The site addressed here, on the bacterial putative acetyltransferase SACOL2570, mixes oily side chains with lysines and the exposed backbone of strands and loops. An antibody Fv must cover the nonpolar surface without leaving polar groups buried and unpaired. Every structure and outcome below is computed, and none is measured.

Target sequence: MYLLAYIREYAWVGAGATILPGVCIGRHAIVGAGSVVTKDVPDYAVAVGNPAKVIKMLDKEKFQED

Starting Fv: VH: EVQLVESGGGVVQPGGSLRLSCAVSGFTVSDYDMHWVRQAPGKGLDWVSLIQEGGDNTYYADSVKGRFTISRDSSKNSLYLQMNSLRTEDTALYYCAKEIYKEYDERDEDSAIWGQGTMVTVSS VL: DIQMTQSPSSLSASVGDRVTITCRASQSVLELLNWYQQKPGKAPKLLIYVADILQSGVPSRFSGSGSGTDFTLTISSLQPEDFATYYCQQFYSNIRTFGPGTKVDIK

The two are predicted to dock like this:
């Protein structure tokens, strides 16, 4: 049985990033290039590194919801 | 206390080799992304190389790719830069630096995470 | 590689002045940009992390803003100890690049 990675709307996943099975990348999240994402990335989070770490939370008020 | 101490600089002829060392204390070298950054006299900062935490992934500036190798030795808590086929344009002060990739809810009070540098001079 | 430019390359200002330094990337780096301060004869010091996060121990007169390709470092009231060269640095790519620097001199 295979687990899928989920990438929510408006997320940005940098080139060469690896997202492990079952991991969710939240809305408006940013994953840095070459990162290895082993855990869910919350909505509006910036994650970088191997293993990826959430290093900043973006300001939700800067984003226009549809 | 966090310290990074570079050594191994010196004067070498073009085409020569040097191995730079960075002795790390106050943290485990393999727990963080580690960098080499250089600065030619009177010039700006020039990024050289990265070794990522969590594995052996390494990255290099185009100007040094194929000639320089970054590595670390966890048993000695040290970072290294092997420099081969040196050129006059490699003349610079070489800094060892720790990346600040902490969880946003974890605070690292050691904010100044660069060494003092070791000078490499490549001249005939 | 992502090219970084800075403007101005140098400036002179008086104590108390508001100083603005800009940084431009050749392609979007999202918010993955740092600002460093370097005083003569010293190693660089991180001032601003991820575009706008002030590092611990950095005075509140420093602030950062921007995203994408255009970024700004502001010093709201210049102090004598702020005489230094300021560098932006993108970390969107694993191949990092620094801007060429902006030298701030006291008038």
């Amino acid at each position: 049985m295979y687990l899928l990675a989920y990438i929510r709307e408006y997320a940005w996943v940098g080139a060469g990033a690896t997202i492990l099975p079952g991991v969710c990348i939240g809305r408006h999240a940013i994953v840095g290039a070459g990162s290895v994402v082993t855990k869910d990335v919350p909505d509006y989070a910036v994650a970088v590194g191997n293993p990826a770490k959430v290093i900043k939370m973006l300001d939700k008020e800067k984003f226009q919801e549809d | 206390e966090v310290q990074l101490v570079e050594s191994g600089g010196g004067v070498v002829q073009p085409g020569g080799s040097l191995r730079l060392s960075c002795a790390v204390s106050g943290f485990t070298v393999s727990d963080y992304d580690m960098h080499w950054v250089r600065q030619a006299p009177g010039k700006g900062l020039d990024w050289v190389s990265l070794i990522q935490e969590g594995g052996d992934n390494t990255y290099y500036a185009d100007s040094v790719k194929g000639r320089f190798t970054i590595s670390r030795d966890s048993s000695k808590n040290s970072l290294y830069l092997q420099m081969n086929s040196l050129r006059t344009e490699d003349t610079a002060l070489y800094y060892c630096a720790k990346e600040i990739y902490k969880e946003y809810d974890e605070r690292d009070e050691d904010s100044a995470i660069w060494g003092q540098g070791t000078m490499v001079t490549v001249s005939s | 590689d992502i090219q970084m430019t800075q403007s101005p390359s140098s400036l002179s200002a008086s104590v108390g002045d508001r100083v603005t330094i800009t940084c431009r990337a050749s392609q979007s780096v999202l918010e993955l940009l740092n600002w460093y301060q370097q005083k003569p004869g010293k190693a660089p010091k991180l001032l601003i992390y991820v575009a706008d996060i002030l590092q611990s121990g950095v005075p509140s007169r420093f602030s950062g803003s921007g995203s994408g390709t255009d970024f700004t470092l502001t010093i709201s009231s210049l102090q004598p100890e702020d005489f230094a060269t300021y560098y932006c640095q993108q970390f969107y790519s694993n191949i990092r690049t620094f801007g060429p620097g902006t030298k701030v001199d006291i008038k």

Residues are numbered sequentially along each chain, not by an antibody scheme.

## Heavy-chain V29I

Does the V29I variant gain or lose affinity for the target? Neither; predicted affinity is about unchanged. Heavy-chain Val29, in CDR-H1, makes no steady target contact, nor does isoleucine. The extra carbon seems to have nothing to engage, and the starting design remains the running best.

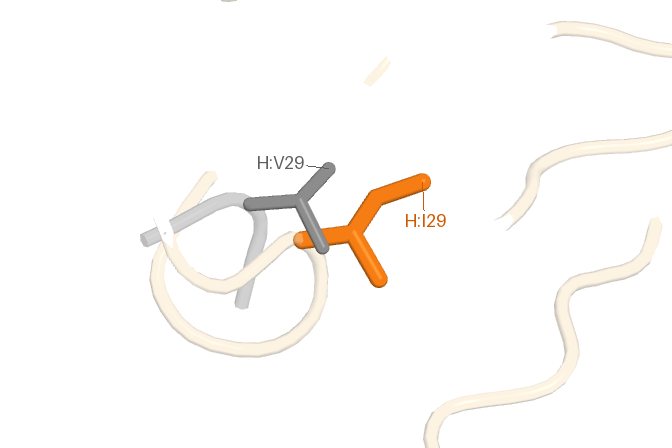
Heavy-chain V29I, with the old side chain gray and the new one orange; target residues, blue in other close-ups, are too distant to draw. The close-ups each come from a single predicted structure, whose polar contacts are dashed; some don't hold up in repeat predictions, and the text doesn't count them.

## Light-chain N94Q

How does predicted affinity change with N94Q? It rises. Light-chain Asn94, in CDR-L3, hydrogen-bonds to the backbone of target Ala33. Glutamine gives up that bond and lies against target Ala33 and Gly34. Its longer side chain probably covers these small loop residues well enough to repay the loss. The mutation is carried forward.

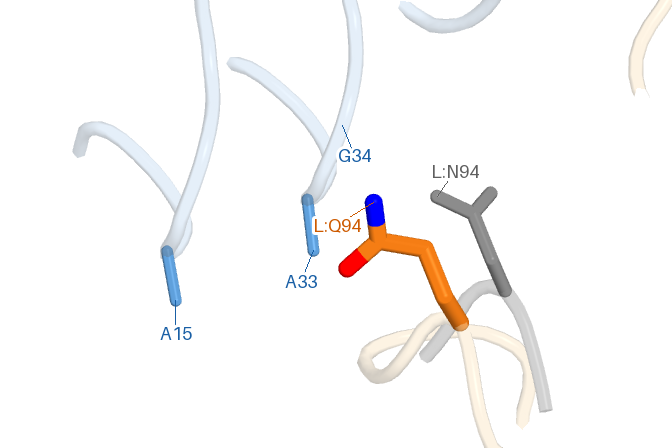
Light-chain N94Q with target Ala15, Ala33 and Gly34.

## Light-chain Y92V

Might the Y92V variant be expected to bind more poorly? No; it should bind better. Light-chain Tyr92, in CDR-L3, hydrogen-bonds to and rests on target Trp12 in the starting design, but in the running best it only grazes Trp12 and Ala33. Valine sits against Trp12, suggesting that a compact nonpolar group suits the indole better here. Val92 joins the running best.

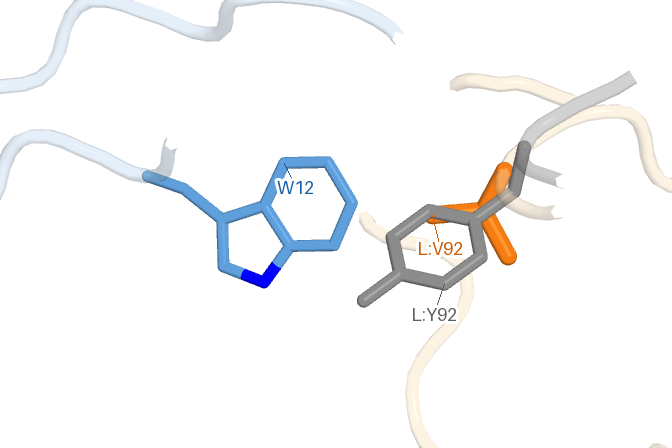
Light-chain Y92V with target Trp12.

## Heavy-chain Y104I

In predicted binding, is Y104I an improvement or a regression? Neither; it performs on par. Heavy-chain Tyr104, in CDR-H3, forms a backbone-to-backbone hydrogen bond with target Val54 and lies along Val54, Ile55, Lys56 and Met57. Isoleucine preserves all of this, so an aromatic ring appears dispensable. The running best keeps tyrosine.

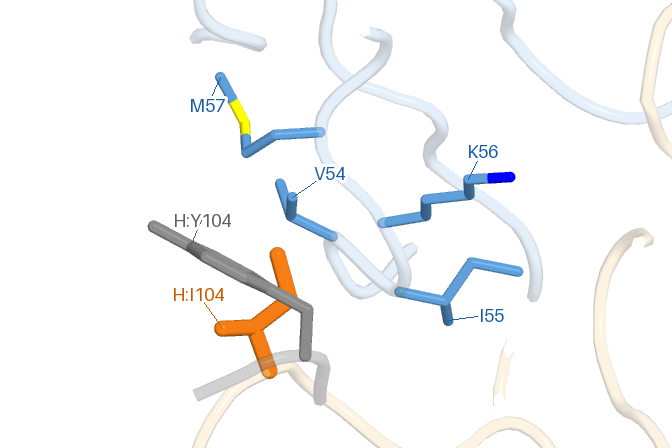
Heavy-chain Y104I with target Val54, Ile55, Lys56 and Met57.

## Light-chain S93G

Does the S93G variant gain or lose affinity? It is predicted to lose a great deal. Light-chain Ser93 only brushes target Ala33, as does glycine, so the contacts do not explain the drop. Glycine may loosen CDR-L3 between light-chain Val92 and Gln94. Serine stays.

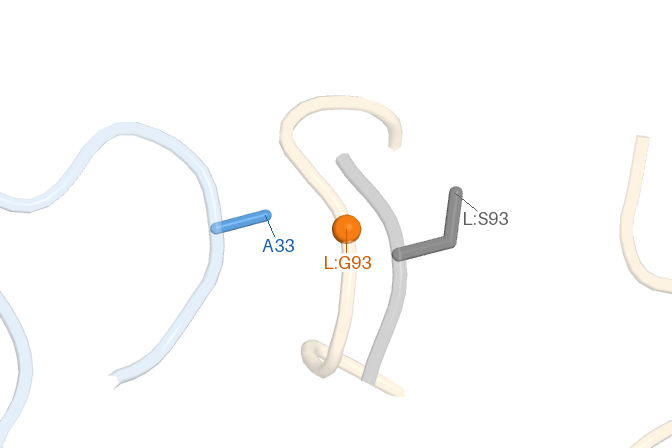
Light-chain S93G with target Ala33.

## Light-chain F91I

What happens to predicted affinity with F91I? It falls sharply. Light-chain Phe91, in CDR-L3, presses against target Ile55, whereas isoleucine finds no lasting contact. Both are hydrophobic, so the ring's reach and shape are probably what count. Phenylalanine is retained.

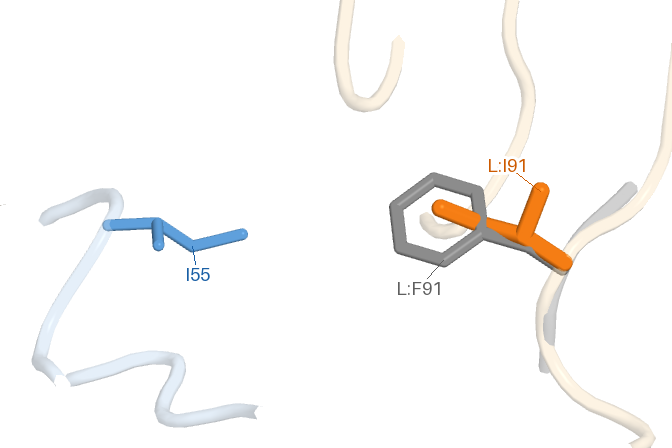
Light-chain F91I with target Ile55.

## Heavy-chain Y104T

Might the Y104T variant be expected to bind more poorly? Yes, much poorer binding is expected. Threonine keeps the backbone bond to target Val54 and the packing from Val54 to Lys56, but loses Met57. It branches like the tolerated isoleucine, yet is shorter and more polar, and likely covers this strand less well. Heavy-chain Tyr104 stays.

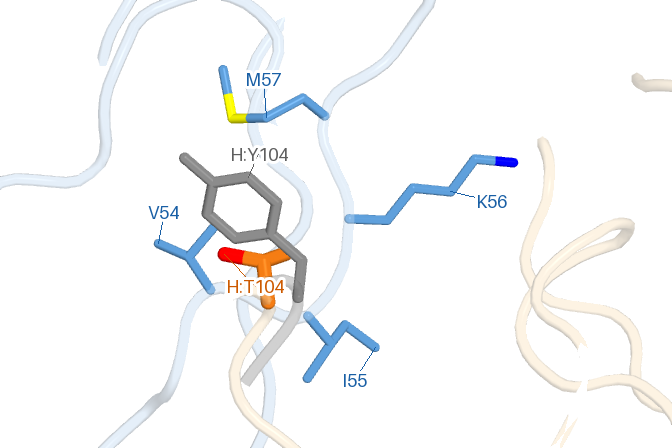
Heavy-chain Y104T with target Val54, Ile55, Lys56 and Met57.

## Heavy-chain Y101F

Is Y101F an improvement or a regression over the running best? A predicted improvement. At heavy-chain 101, in CDR-H3, either ring rests on target Val48 and Gly49. With phenylalanine, a backbone hydrogen bond to target Lys53 appears, and heavy-chain Glu103 gains a hydrogen bond to the backbone of target Val54. Removing the hydroxyl may let the loop settle more snugly on this nonpolar patch. The mutation is carried forward.

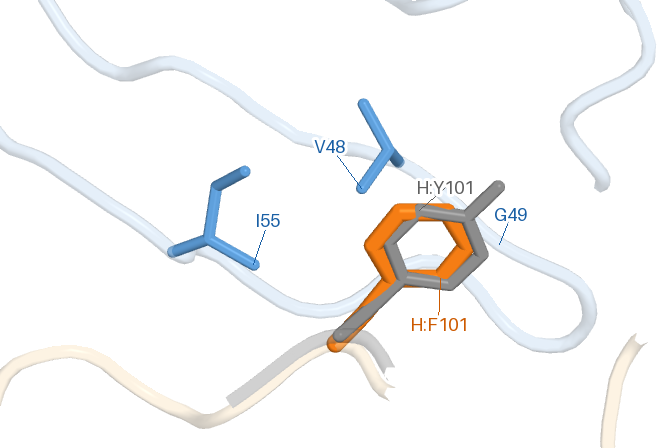
Heavy-chain Y101F with target Val48, Gly49 and Ile55.

## Heavy-chain Y104P

Does the Y104P variant gain or lose affinity? It loses affinity in the prediction. Proline, which has no backbone NH and restricts the loop, drops tyrosine's bond to target Val54 and touches only Ile55. Heavy-chain Glu103 also loses its bond to Val54, and light-chain Phe91 leaves Ile55. The contacts do not explain why this costs less than threonine does. The running best is unchanged.

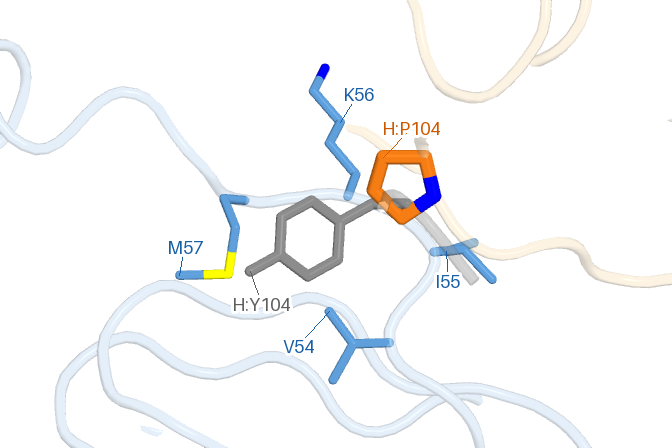
Heavy-chain Y104P with target Val54, Ile55, Lys56 and Met57.

## Heavy-chain Y104R

How does predicted affinity respond to Y104R? It falls. Arginine keeps the backbone bond to target Val54 and lies along Ile55 to Met57, but no longer packs against Val54. Heavy-chain Phe101 trades target Gly49 for Ile55 and loses its bond to Lys53, while heavy-chain Glu103 loses its bond to Val54. A positive charge near target lysines may unsettle the loop. Tyrosine is retained.

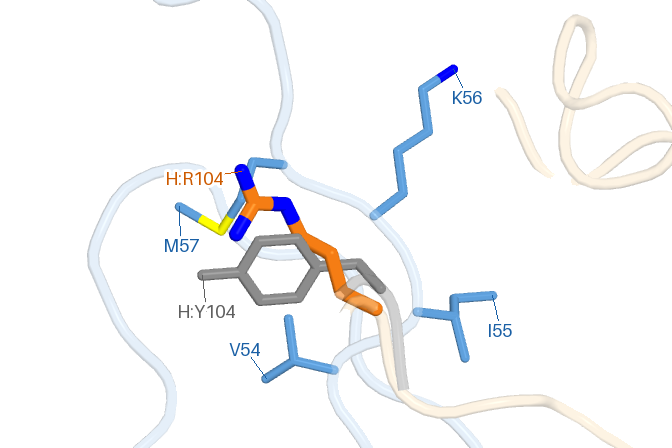
Heavy-chain Y104R with target Val54, Ile55, Lys56 and Met57.

## Light-chain V50Q

Might the V50Q variant be expected to bind more poorly? Yes, far more poorly. Light-chain Val50, in CDR-L2, nestles against target Ile55 and Lys56 and makes a backbone hydrogen bond to Lys56. With glutamine the Fv takes a different pose, in which the new residue touches target Val54 and hydrogen-bonds to its backbone. A longer, polar side chain apparently fits the original spot badly. Valine stays.

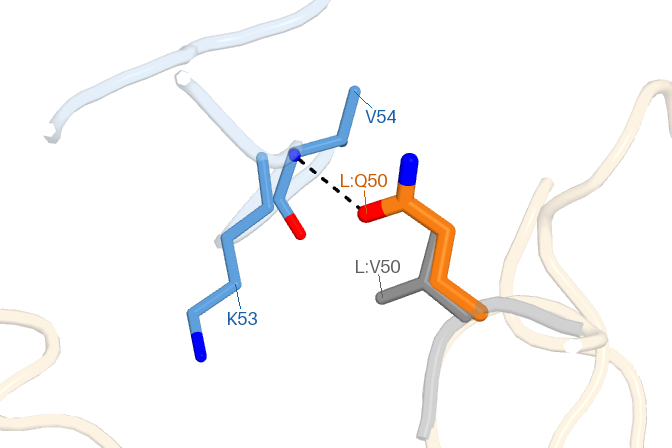
Light-chain V50Q with target Lys53 and Val54, the old binder laid onto the new pose.

## Light-chain L30S

In predicted binding, is L30S an improvement or a regression? A large regression. Light-chain Leu30, in CDR-L1, spans target Trp12 and Ile30, while serine reaches only Ile30. Hydrogen bonds from heavy-chain Glu53 to target Asn50 and heavy-chain Glu103 to target Val54 also disappear. Leucine's nonpolar bulk may help seat the whole Fv, and it is kept.

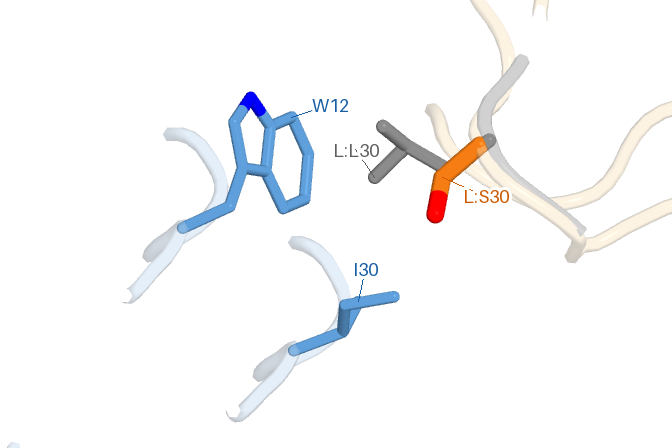
Light-chain L30S with target Trp12 and Ile30.

## Light-chain L32Y

Does the L32Y variant gain or lose affinity? It is predicted to lose heavily. Light-chain Leu32, in CDR-L1, only skims target Ile30 and Val46 in the running best, yet with tyrosine no reliable binding pose emerges. The larger ring may not fit, though without a pose that is conjecture. Leucine stays.

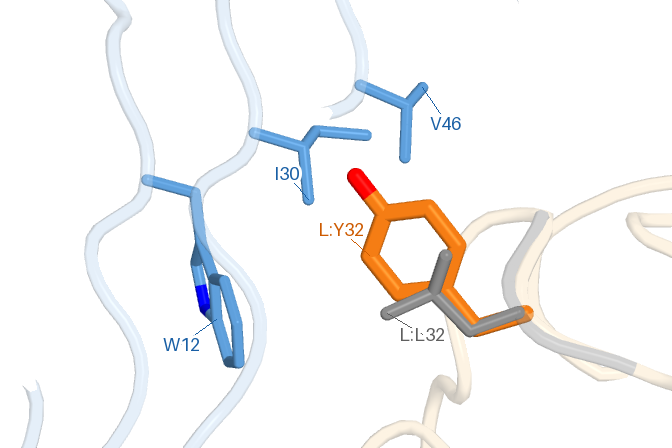
Light-chain L32Y with target Trp12, Ile30 and Val46, the variant laid onto the earlier design's pose.

## Heavy-chain Y104L

What change in predicted affinity follows Y104L? It falls. Leucine keeps the backbone bond to target Val54 and contact with Lys56 and Met57, but stops packing against Val54 and Ile55. The bonds from heavy-chain Phe101 to target Lys53 and heavy-chain Glu103 to Val54 are lost too. Its isomer isoleucine is tolerated, albeit before Y101F, so shape probably matters alongside hydrophobicity. Tyrosine remains.

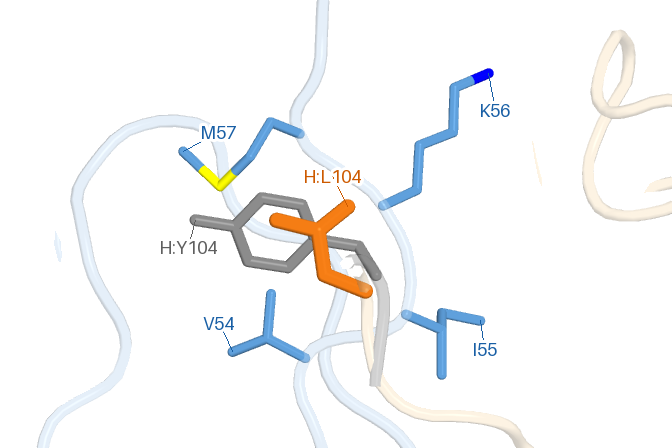
Heavy-chain Y104L with target Val54, Ile55, Lys56 and Met57.

## Heavy-chain E103R

Might the E103R variant be expected to bind more poorly? Yes, much weaker binding is expected. Heavy-chain Glu103, in CDR-H3, lies against target Lys53 and hydrogen-bonds to the Val54 backbone; arginine scarcely meets either. Light-chain Tyr49 and Phe91 also leave target Ile55, and heavy-chain Glu53 loses its bond to target Asn50. Reversing the charge beside a lysine plausibly pushes the loop away. Glutamate is retained.

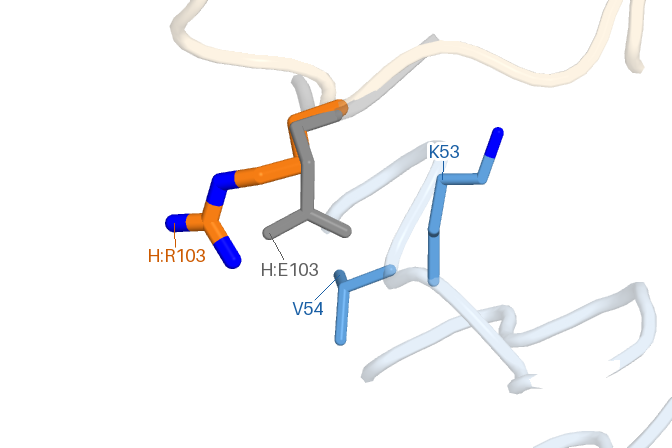
Heavy-chain E103R with target Lys53 and Val54.

## Light-chain V50K

Is V50K an improvement or a regression over the running best? A large predicted regression. Valine's hold on target Ile55 and Lys56 gives way to a variant with no dependable pose. Repulsion from Lys56 may contribute, but neutral glutamine also fares badly, so the likelier shared problem is a long, polar side chain where a compact nonpolar one fits. Light-chain Val50 stays.

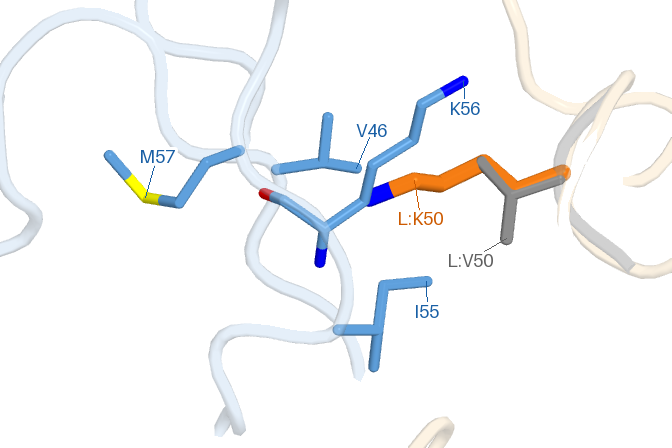
Light-chain V50K with target Val46, Ile55, Lys56 and Met57, the variant laid onto the earlier design's pose.

## What the target wants

The best design overall combines light-chain N94Q and Y92V with heavy-chain Y101F. It is predicted to bind far better than the start, with moderate confidence in the modelled interface.

Final Fv: VH: EVQLVESGGGVVQPGGSLRLSCAVSGFTVSDYDMHWVRQAPGKGLDWVSLIQEGGDNTYYADSVKGRFTISRDSSKNSLYLQMNSLRTEDTALYYCAKEIFKEYDERDEDSAIWGQGTMVTVSS VL: DIQMTQSPSSLSASVGDRVTITCRASQSVLELLNWYQQKPGKAPKLLIYVADILQSGVPSRFSGSGSGTDFTLTISSLQPEDFATYYCQQFVSQIRTFGPGTKVDIK

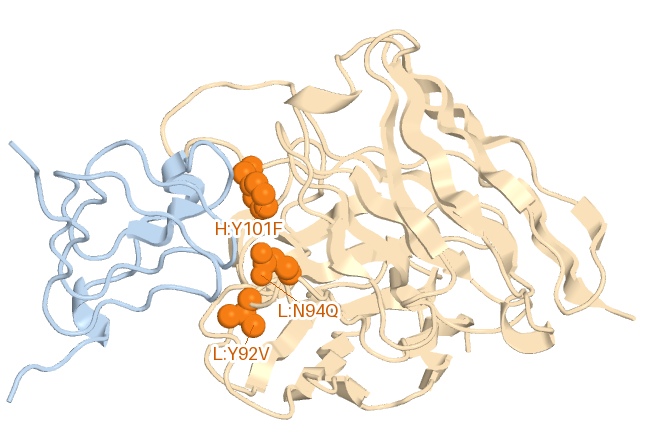
The final complex, with the target pale blue, the binder pale orange and side chains that differ from the start as orange spheres.

The predictions favor well-fitted nonpolar cover along the target strand from Lys53 to Met57, backed by main-chain hydrogen bonds. That means compact Val50 and aromatic Phe91 on the light chain around target Ile55, tyrosine or perhaps isoleucine at heavy-chain 104, and heavy-chain Phe101 over target Val48 and Gly49. On the target's loops, they favor light-chain Leu30 and Val92 against Trp12, and light-chain Gln94 across Ala33 and Gly34.

Acidic residues suit the target's lysines in these models: heavy-chain Glu103 sits by Lys53, and light-chain Glu31 and Asp52, neither of them varied, form salt bridges with Lys56. The predictions disfavor positive charge near that strand, polar replacements for the nonpolar anchors, and proline or leucine at heavy-chain 104. They also warn against glycine at light-chain 93 and tyrosine at light-chain 32, even though the residues there hardly touch the target.